Student: What surface does this nanobody cover on its target, the PepSY domain-containing protein from Macrococcus?

Target: MNKKWWIGSSIVVAALVAGYLFSRRYRLMNPELLLEDMKKKFNGVESSFIVYTPERYKKFGVETQVYRGGVTTNFDNYKEEFEFIVDAYTGQLIDCVEMTHEN

Starting binder: QVQLVESGGGLVQAGDSLRLSCAASGRTSSTYAMAWFRQAPGKEREFVAAITWSIDARYYADSVRGRFTISKDNAKNTVNLRMNSLKSEDTAIYYCAAGRNPPRSRRFLESEMDYWGQGTQVTVSS

A model of the two together, with the target as the first chain:
Amino acid sequence: MNKKWWIGSSIVVAALVAGYLFSRRYRLMNPELLLEDMKKKFNGVESSFIVYTPERYKKFGVETQVYRGGVTTNFDNYKEEFEFIVDAYTGQLIDCVEMTHEN
Amino acid sequence: QVQLVESGGGLVQAGDSLRLSCAASGRTSSTYAMAWFRQAPGKEREFVAAITWSIDARYYADSVRGRFTISKDNAKNTVNLRMNSLKSEDTAIYYCAAGRNPPRSRRFLESEMDYWGQGTQVTVSS
Repeated sequence: MNKKWWIGSSIVVAALVAGYLFSRRYRLMNPELLLEDMKKKFNGVESSFIVYTPERYKKFGVETQVYRGGVTTNFDNYKEEFEFIVDAYTGQLIDCVEMTHEN
Repeated sequence: QVQLVESGGGLVQAGDSLRLSCAASGRTSSTYAMAWFRQAPGKEREFVAAITWSIDARYYADSVRGRFTISKDNAKNTVNLRMNSLKSEDTAIYYCAAGRNPPRSRRFLESEMDYWGQGTQVTVSS
């Protein structure tokens, strides 16, 4: 039995699996799933949006791609609007601000 | 002027899917976004979904998010609304609308839309 052939086959399979797992780490996440996770942080959600086109984000030595989105809420006629950015690779919340509208 | 024509409405059973289309013609380059509104009998017209042309921002009322999908075809100047998992409360006349200017807020108010289609009836029987 030639052990070098079995080792070669195992290395090829391992490289394919590693390449698959590595590519998954660099795949952008589904923006709709990230928005659904964000919505769970709010009560009284009336509507929501997300920008499907990711944009480059570079601040404080961090360079990544992000999705921008927002949530509008309405509880007993108290209306608020929040806008957020999330890391498109990890889904981590980077920033979330309440938008103030002057009437 | 921009003309909007809806199509794809009809009678379906609860749980079914349906696809609405809105064809835009005329000076369509002056529109910022297109939206779907609906009006059920005895109720005020309400926002359903919207999409912007330049940055592919997609907006949904919470009552439809996850079930409805808005999409666009820039080459055909059309906006589509795919409606899955339809419920009887989705029964309404569905209107296509277009706005020339960005809305003052992300709520897509009826009063901020400049052009309207004639509407298409969607009826969901239980």

Tutor: It covers the edge and face of a beta sheet, plus part of a helix. The binder's CDR2 and adjoining framework pair with the target strand running from Glu46 to Val51, while CDR3 reaches across to Thr72, Glu81 and Glu83. Numbering is sequential along each chain, without an antibody scheme. All structures and binding changes here are computed, and none is measured.

Student: Each step alters the incumbent, the best binder so far. How would you categorise p.Asp56Asn with p.Arg106Gly?

Tutor: Strongly affinity-reducing, by prediction. In the incumbent, Asp56 lies against the target's Tyr52, and their backbones hydrogen-bond. Arg106 rests on the target's Phe49 and Glu81 and forms a salt bridge with Glu83. Glycine removes that side chain entirely, but the variant has no reliable pose and neither change can be singled out.

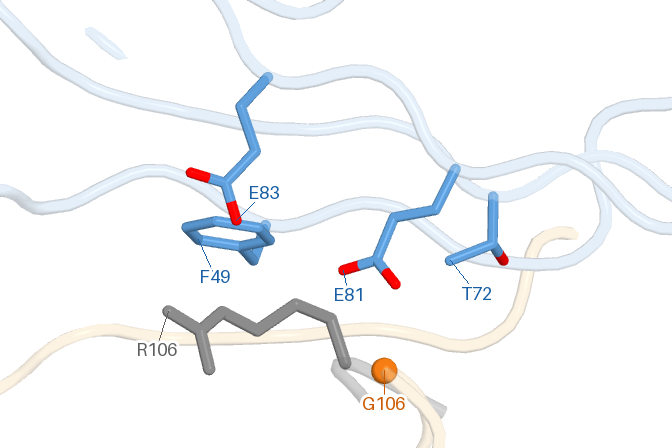
The p.Arg106Gly change overlaid on the incumbent's pose near target Phe49, Glu81 and Glu83, with the old side chain gray, the new residue orange and target residues blue. These views use one predicted model apiece and draw its polar contacts as dashes; the text follows the consensus of the predictions, so the two can differ.

Student: Would p.Arg58Tyr with p.Ser105Ile make the binder better?

Tutor: Probably not; it looks far worse. Arg58 pairs its backbone with the target's Ile50 and leans on Tyr52, while Ser105 only grazes the target's Glu81 and His101. Either bulky replacement might fit poorly, but no dependable complex emerges to show which.

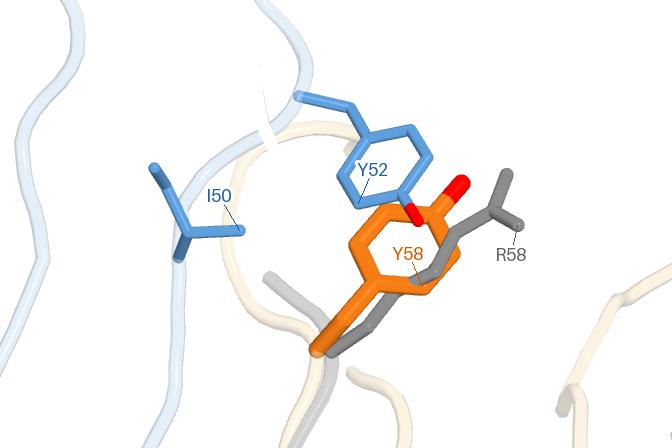
The p.Arg58Tyr change overlaid on the incumbent's pose beside target Ile50 and Tyr52.

Student: What does p.Tyr59Leu do to binding?

Tutor: It sharply erodes predicted binding. Tyr59 sits against the target's Phe49, and with leucine the binder cannot be placed confidently. Leucine is hydrophobic too, so I infer that the flat ring's shape or reach matters.

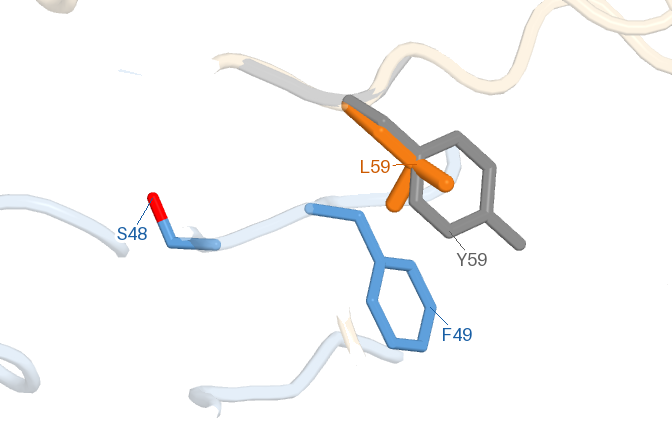
The p.Tyr59Leu change overlaid on the incumbent's pose near target Ser48 and Phe49.

Student: Does the variant with p.Asp56Ser and p.Tyr59Ala bind more or less avidly than the incumbent?

Tutor: Much less avidly, the prediction says. Both side chains shrink, one beside the target's Tyr52 and one beside Phe49, and the pose becomes uncertain. Losing the ring could suffice, given the leucine result, so serine's own effect is unknown.

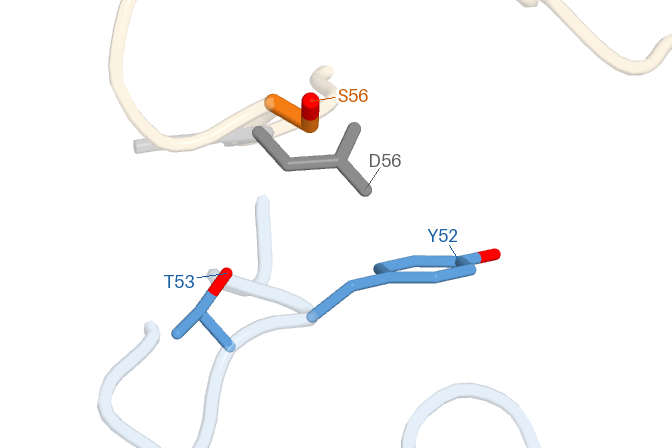
The p.Asp56Ser change overlaid on the incumbent's pose near target Tyr52 and Thr53.

Student: How do you evaluate the effect of p.Asp56Trp on affinity?

Tutor: Predicted affinity falls steeply, and no trustworthy pose remains. Asp56 hydrogen-bonds to the target's Tyr52 through its backbone, which tryptophan could also do in principle. Perhaps the short, acidic side chain helps shape CDR2 for that pairing.

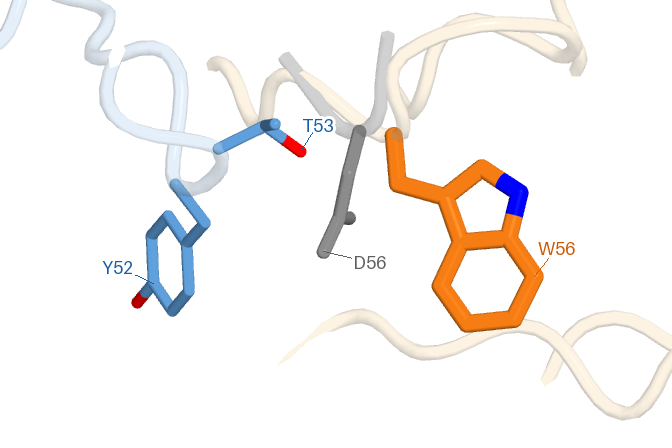
The p.Asp56Trp change overlaid on the incumbent's pose near target Tyr52 and Thr53.

Student: Which category does p.Asp56Tyr fall into?

Tutor: Strongly affinity-reducing in the model. A ring might seem a natural partner for the target's Tyr52, yet the aspartate's contact there gives way to an unresolved pose. That fits a need for aspartate itself, although only the aromatic replacements are tested alone.

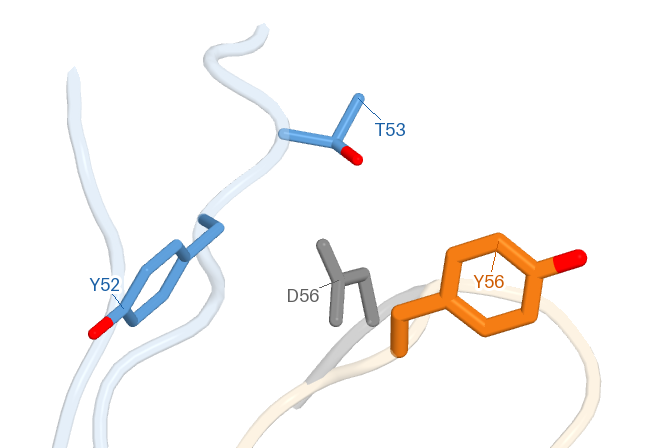
The p.Asp56Tyr change overlaid on the incumbent's pose near target Tyr52 and Thr53.

Student: Would p.Arg58Val with p.Arg106His improve the binder?

Tutor: Probably not; it looks much worse, with no convincing placement. Valine has less reach toward the target's Tyr52, and histidine, shorter and mostly neutral, is unlikely to keep the salt bridge to Glu83. Either or both could be responsible.

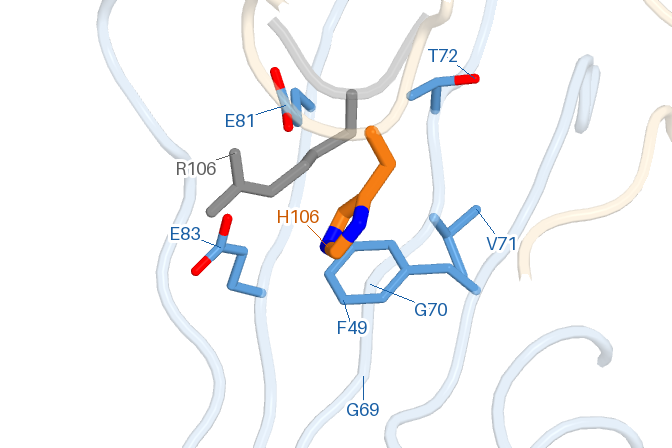
The p.Arg106His change overlaid on the incumbent's pose near target Phe49, Glu81 and Glu83.

Student: Briefly, how do p.Trp53Pro and p.Arg106Leu together change binding?

Tutor: They boost predicted binding, and this variant becomes the incumbent. Leu106 gives up the salt bridge but nestles against the target's Phe49, Glu81 and Glu83, keeping the hydrogen bond from its backbone to Glu81. Leucine plausibly suits the ring and the glutamates' carbon stems. Neither Trp53 nor Pro53 makes steady target contact, though proline might stiffen CDR2, so the credit belongs to the pair.

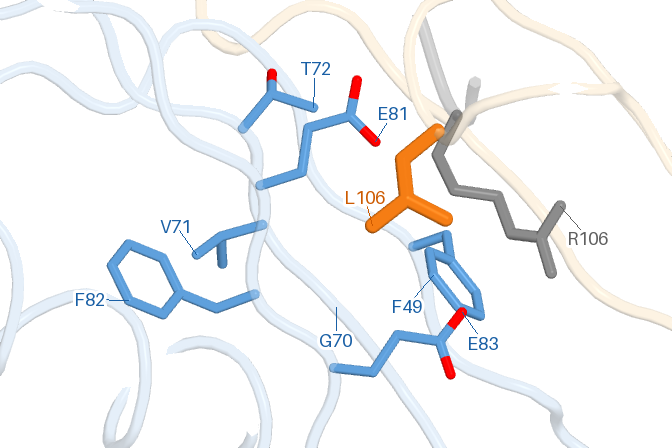
The p.Arg106Leu change among target Phe49, Thr72, Glu81 and Glu83.

Student: Is the p.Arg58Ser variant more or less avid than this incumbent?

Tutor: It is expected to be far less avid, and its pose is unreliable. Serine still has a backbone to offer the target's Ile50, but little to lay against Tyr52. With tyrosine and valine also appearing in much weaker predicted binders, I suspect arginine's long, flexible, charged side chain matters here.

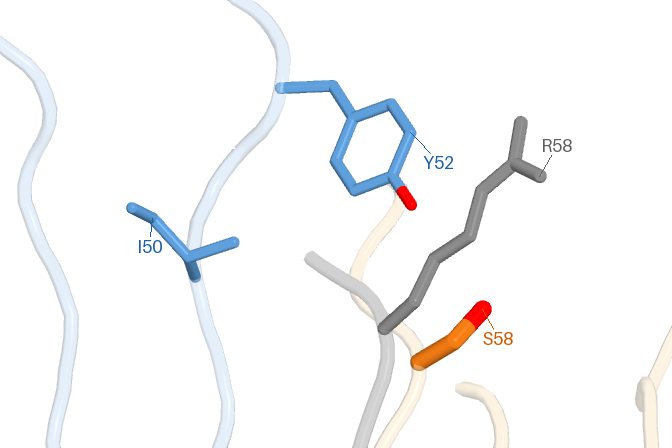
The p.Arg58Ser change beside target Ile50 and Tyr52.

Student: What is the effect of p.Ala57Gly on affinity?

Tutor: Computed affinity decreases. Ala57 fits against the target's Val51, whereas glycine merely brushes Ile50 and Val51. Removing the methyl group probably costs a small hydrophobic contact and may loosen the paired strand.

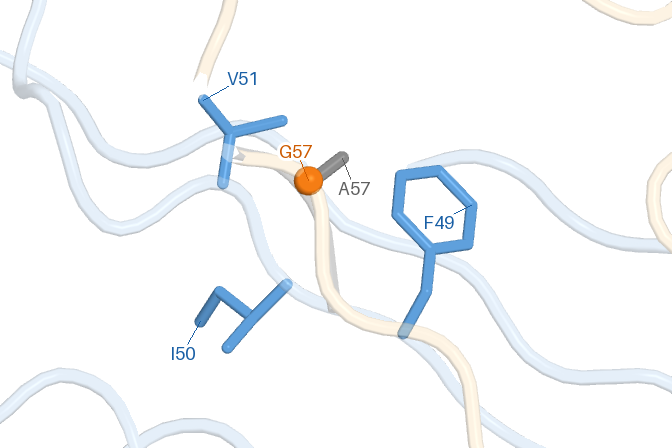
The p.Ala57Gly change near target Phe49, Ile50 and Val51.

Student: How would you classify p.Ser105Glu with p.Leu109Val?

Tutor: As strongly affinity-reducing in the prediction, without a credible pose. Ser105 lies near the target's Glu81, where another acid could be repelled. Leu109 has no steady target contact but may support CDR3. This step cannot separate those possibilities.

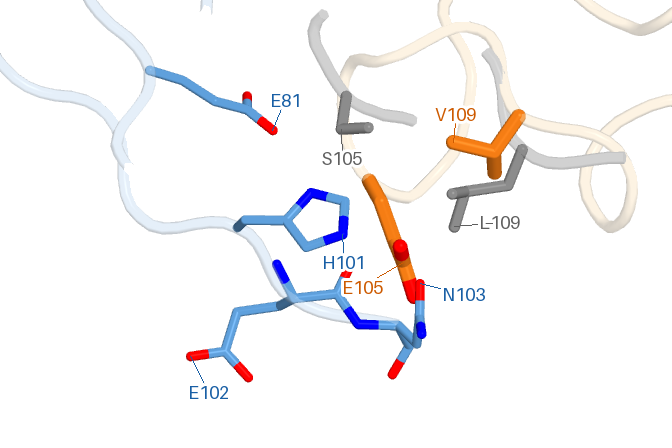
The p.Ser105Glu and p.Leu109Val changes overlaid on the incumbent's pose, with target Glu81, His101 and Glu102.

Student: Would p.Gly99Leu with p.Glu110Pro give a better binder?

Tutor: Probably, yes, and both changes carry forward. Neither CDR3 position touches the target steadily, before or after, although the binder's Leu106 gains contact with the target's Gly70. Replacing a glycine and adding a proline can each restrict a loop, so CDR3 may be held in a more suitable shape.

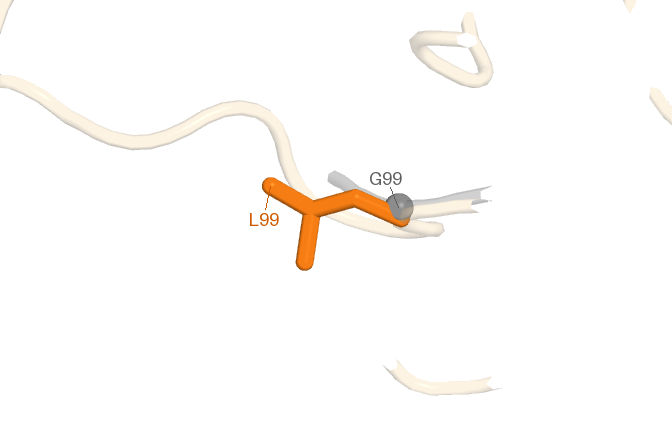
The p.Gly99Leu change, with no target residue near enough to draw.

Student: What does p.Thr31Ile do to binding?

Tutor: It boosts modelled binding and joins the incumbent. The contacts do not explain why: this CDR1 position has no lasting target contact with either side chain, and Leu106 even loses its touch on the target's Gly70.

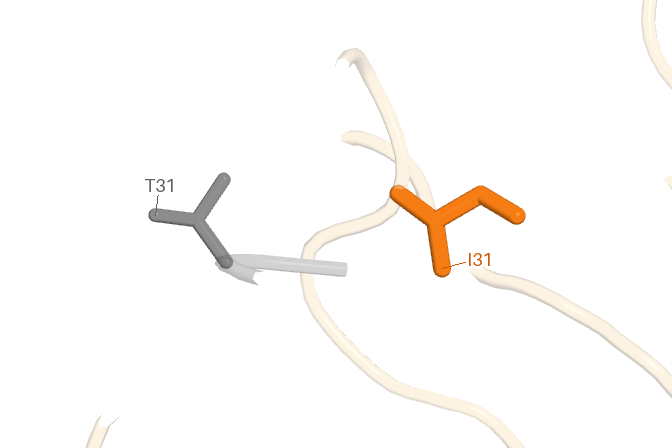
The p.Thr31Ile change, with the old binder overlaid on the new pose and no target residue near enough to draw.

Student: With p.Ser105His and p.Leu106Arg, is binding more or less avid?

Tutor: Far less avid, as predicted. His105 presses on the target's His101, which serine only skims. Arg106 restores the salt bridge to Glu83 and still meets Phe49, but lacks leucine's close fit against both glutamates. That lost fit may matter, or position 105 may tolerate nothing larger than serine; the step does not distinguish them.

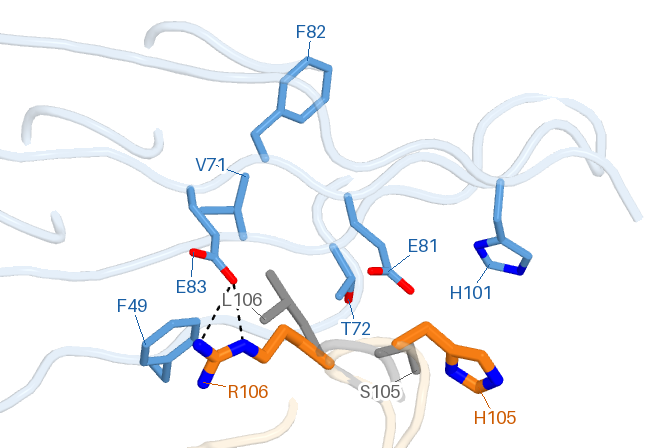
The p.Leu106Arg and p.Ser105His changes near target Phe49, Glu81, Glu83 and His101.

Student: How does p.Ile55Val affect affinity?

Tutor: It has no discernible effect on predicted affinity, so the incumbent keeps isoleucine. Both side chains rest on the target's Val51, and both backbones hydrogen-bond to Thr53. Valine adds a link to that residue's backbone without evident benefit. Either branched hydrophobic residue seems adequate.

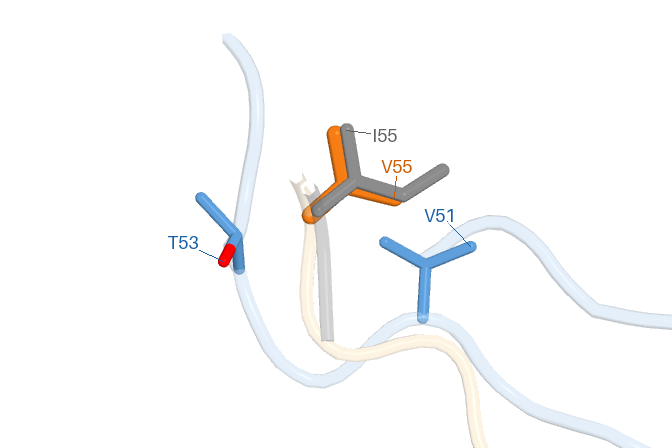
The p.Ile55Val change beside target Val51 and Thr53.

Student: Where would you categorise p.Tyr59Glu?

Tutor: Affinity-reducing, according to the prediction. Glu59 still touches the target's Phe49, adds contact with Ser48 and hydrogen-bonds to Ser47. Meanwhile the binder's Leu106 loses contact with the target's Glu83, and Arg107 is no longer close to the like-charged Lys79. As with leucine and alanine at 59, the likely cost is the missing ring, which the new hydrogen bond does not repay.

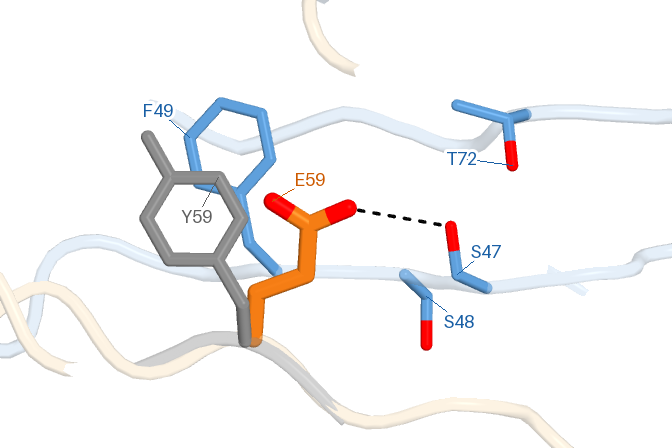
The p.Tyr59Glu change near target Ser47, Ser48 and Phe49.

Student: Which design comes out best overall?

Tutor: The one carrying p.Thr31Ile, p.Trp53Pro, p.Gly99Leu, p.Arg106Leu and p.Glu110Pro. It is predicted to bind far better than the start, with a confidently modelled interface.

Final binder: QVQLVESGGGLVQAGDSLRLSCAASGRTSSIYAMAWFRQAPGKEREFVAAITPSIDARYYADSVRGRFTISKDNAKNTVNLRMNSLKSEDTAIYYCAALRNPPRSLRFLPSEMDYWGQGTQVTVSS

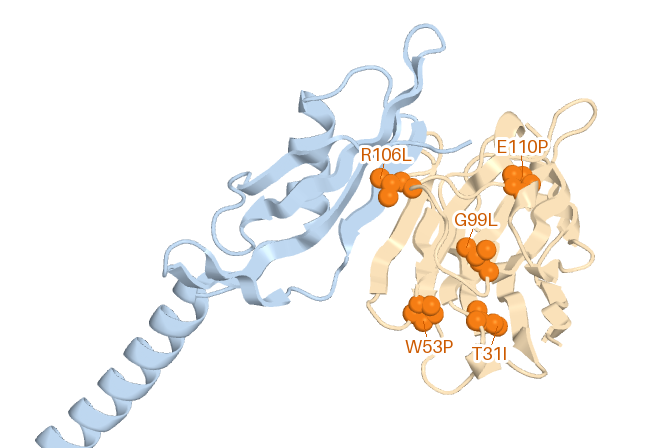
The whole final complex, with the target pale blue, the binder pale orange and side chains that differ from the start as orange spheres.

Student: So what does this target want from a binder?

Tutor: The predictions favor a strand whose backbone pairs with the target's edge, joining binder Asp56 to Tyr52, Arg58 to Ile50, Tyr60 to Ser48 and Asp62 to Glu46. Along it they favor isoleucine or valine at 55 and alanine at 57 against the target's Val51, aspartate at 56 and arginine at 58 beside Tyr52, and tyrosine's ring at 59 on Phe49.

Salt bridges join binder Asp62 to the target's Lys39, Arg65 to Glu32, and Arg107 to Glu46 and Glu81, though no step varies those positions. In CDR3, the favored design has a small serine at 105 and a hydrophobic leucine at 106. Away from the interface it has Ile31, Pro53, Leu99 and Pro110, of which only Ile31 is tested alone.

The predictions argue against aromatics at 56, glycine at 57, shortening Arg58 or removing the ring at 59. Larger residues at 105 look risky too, though each comes with a second change.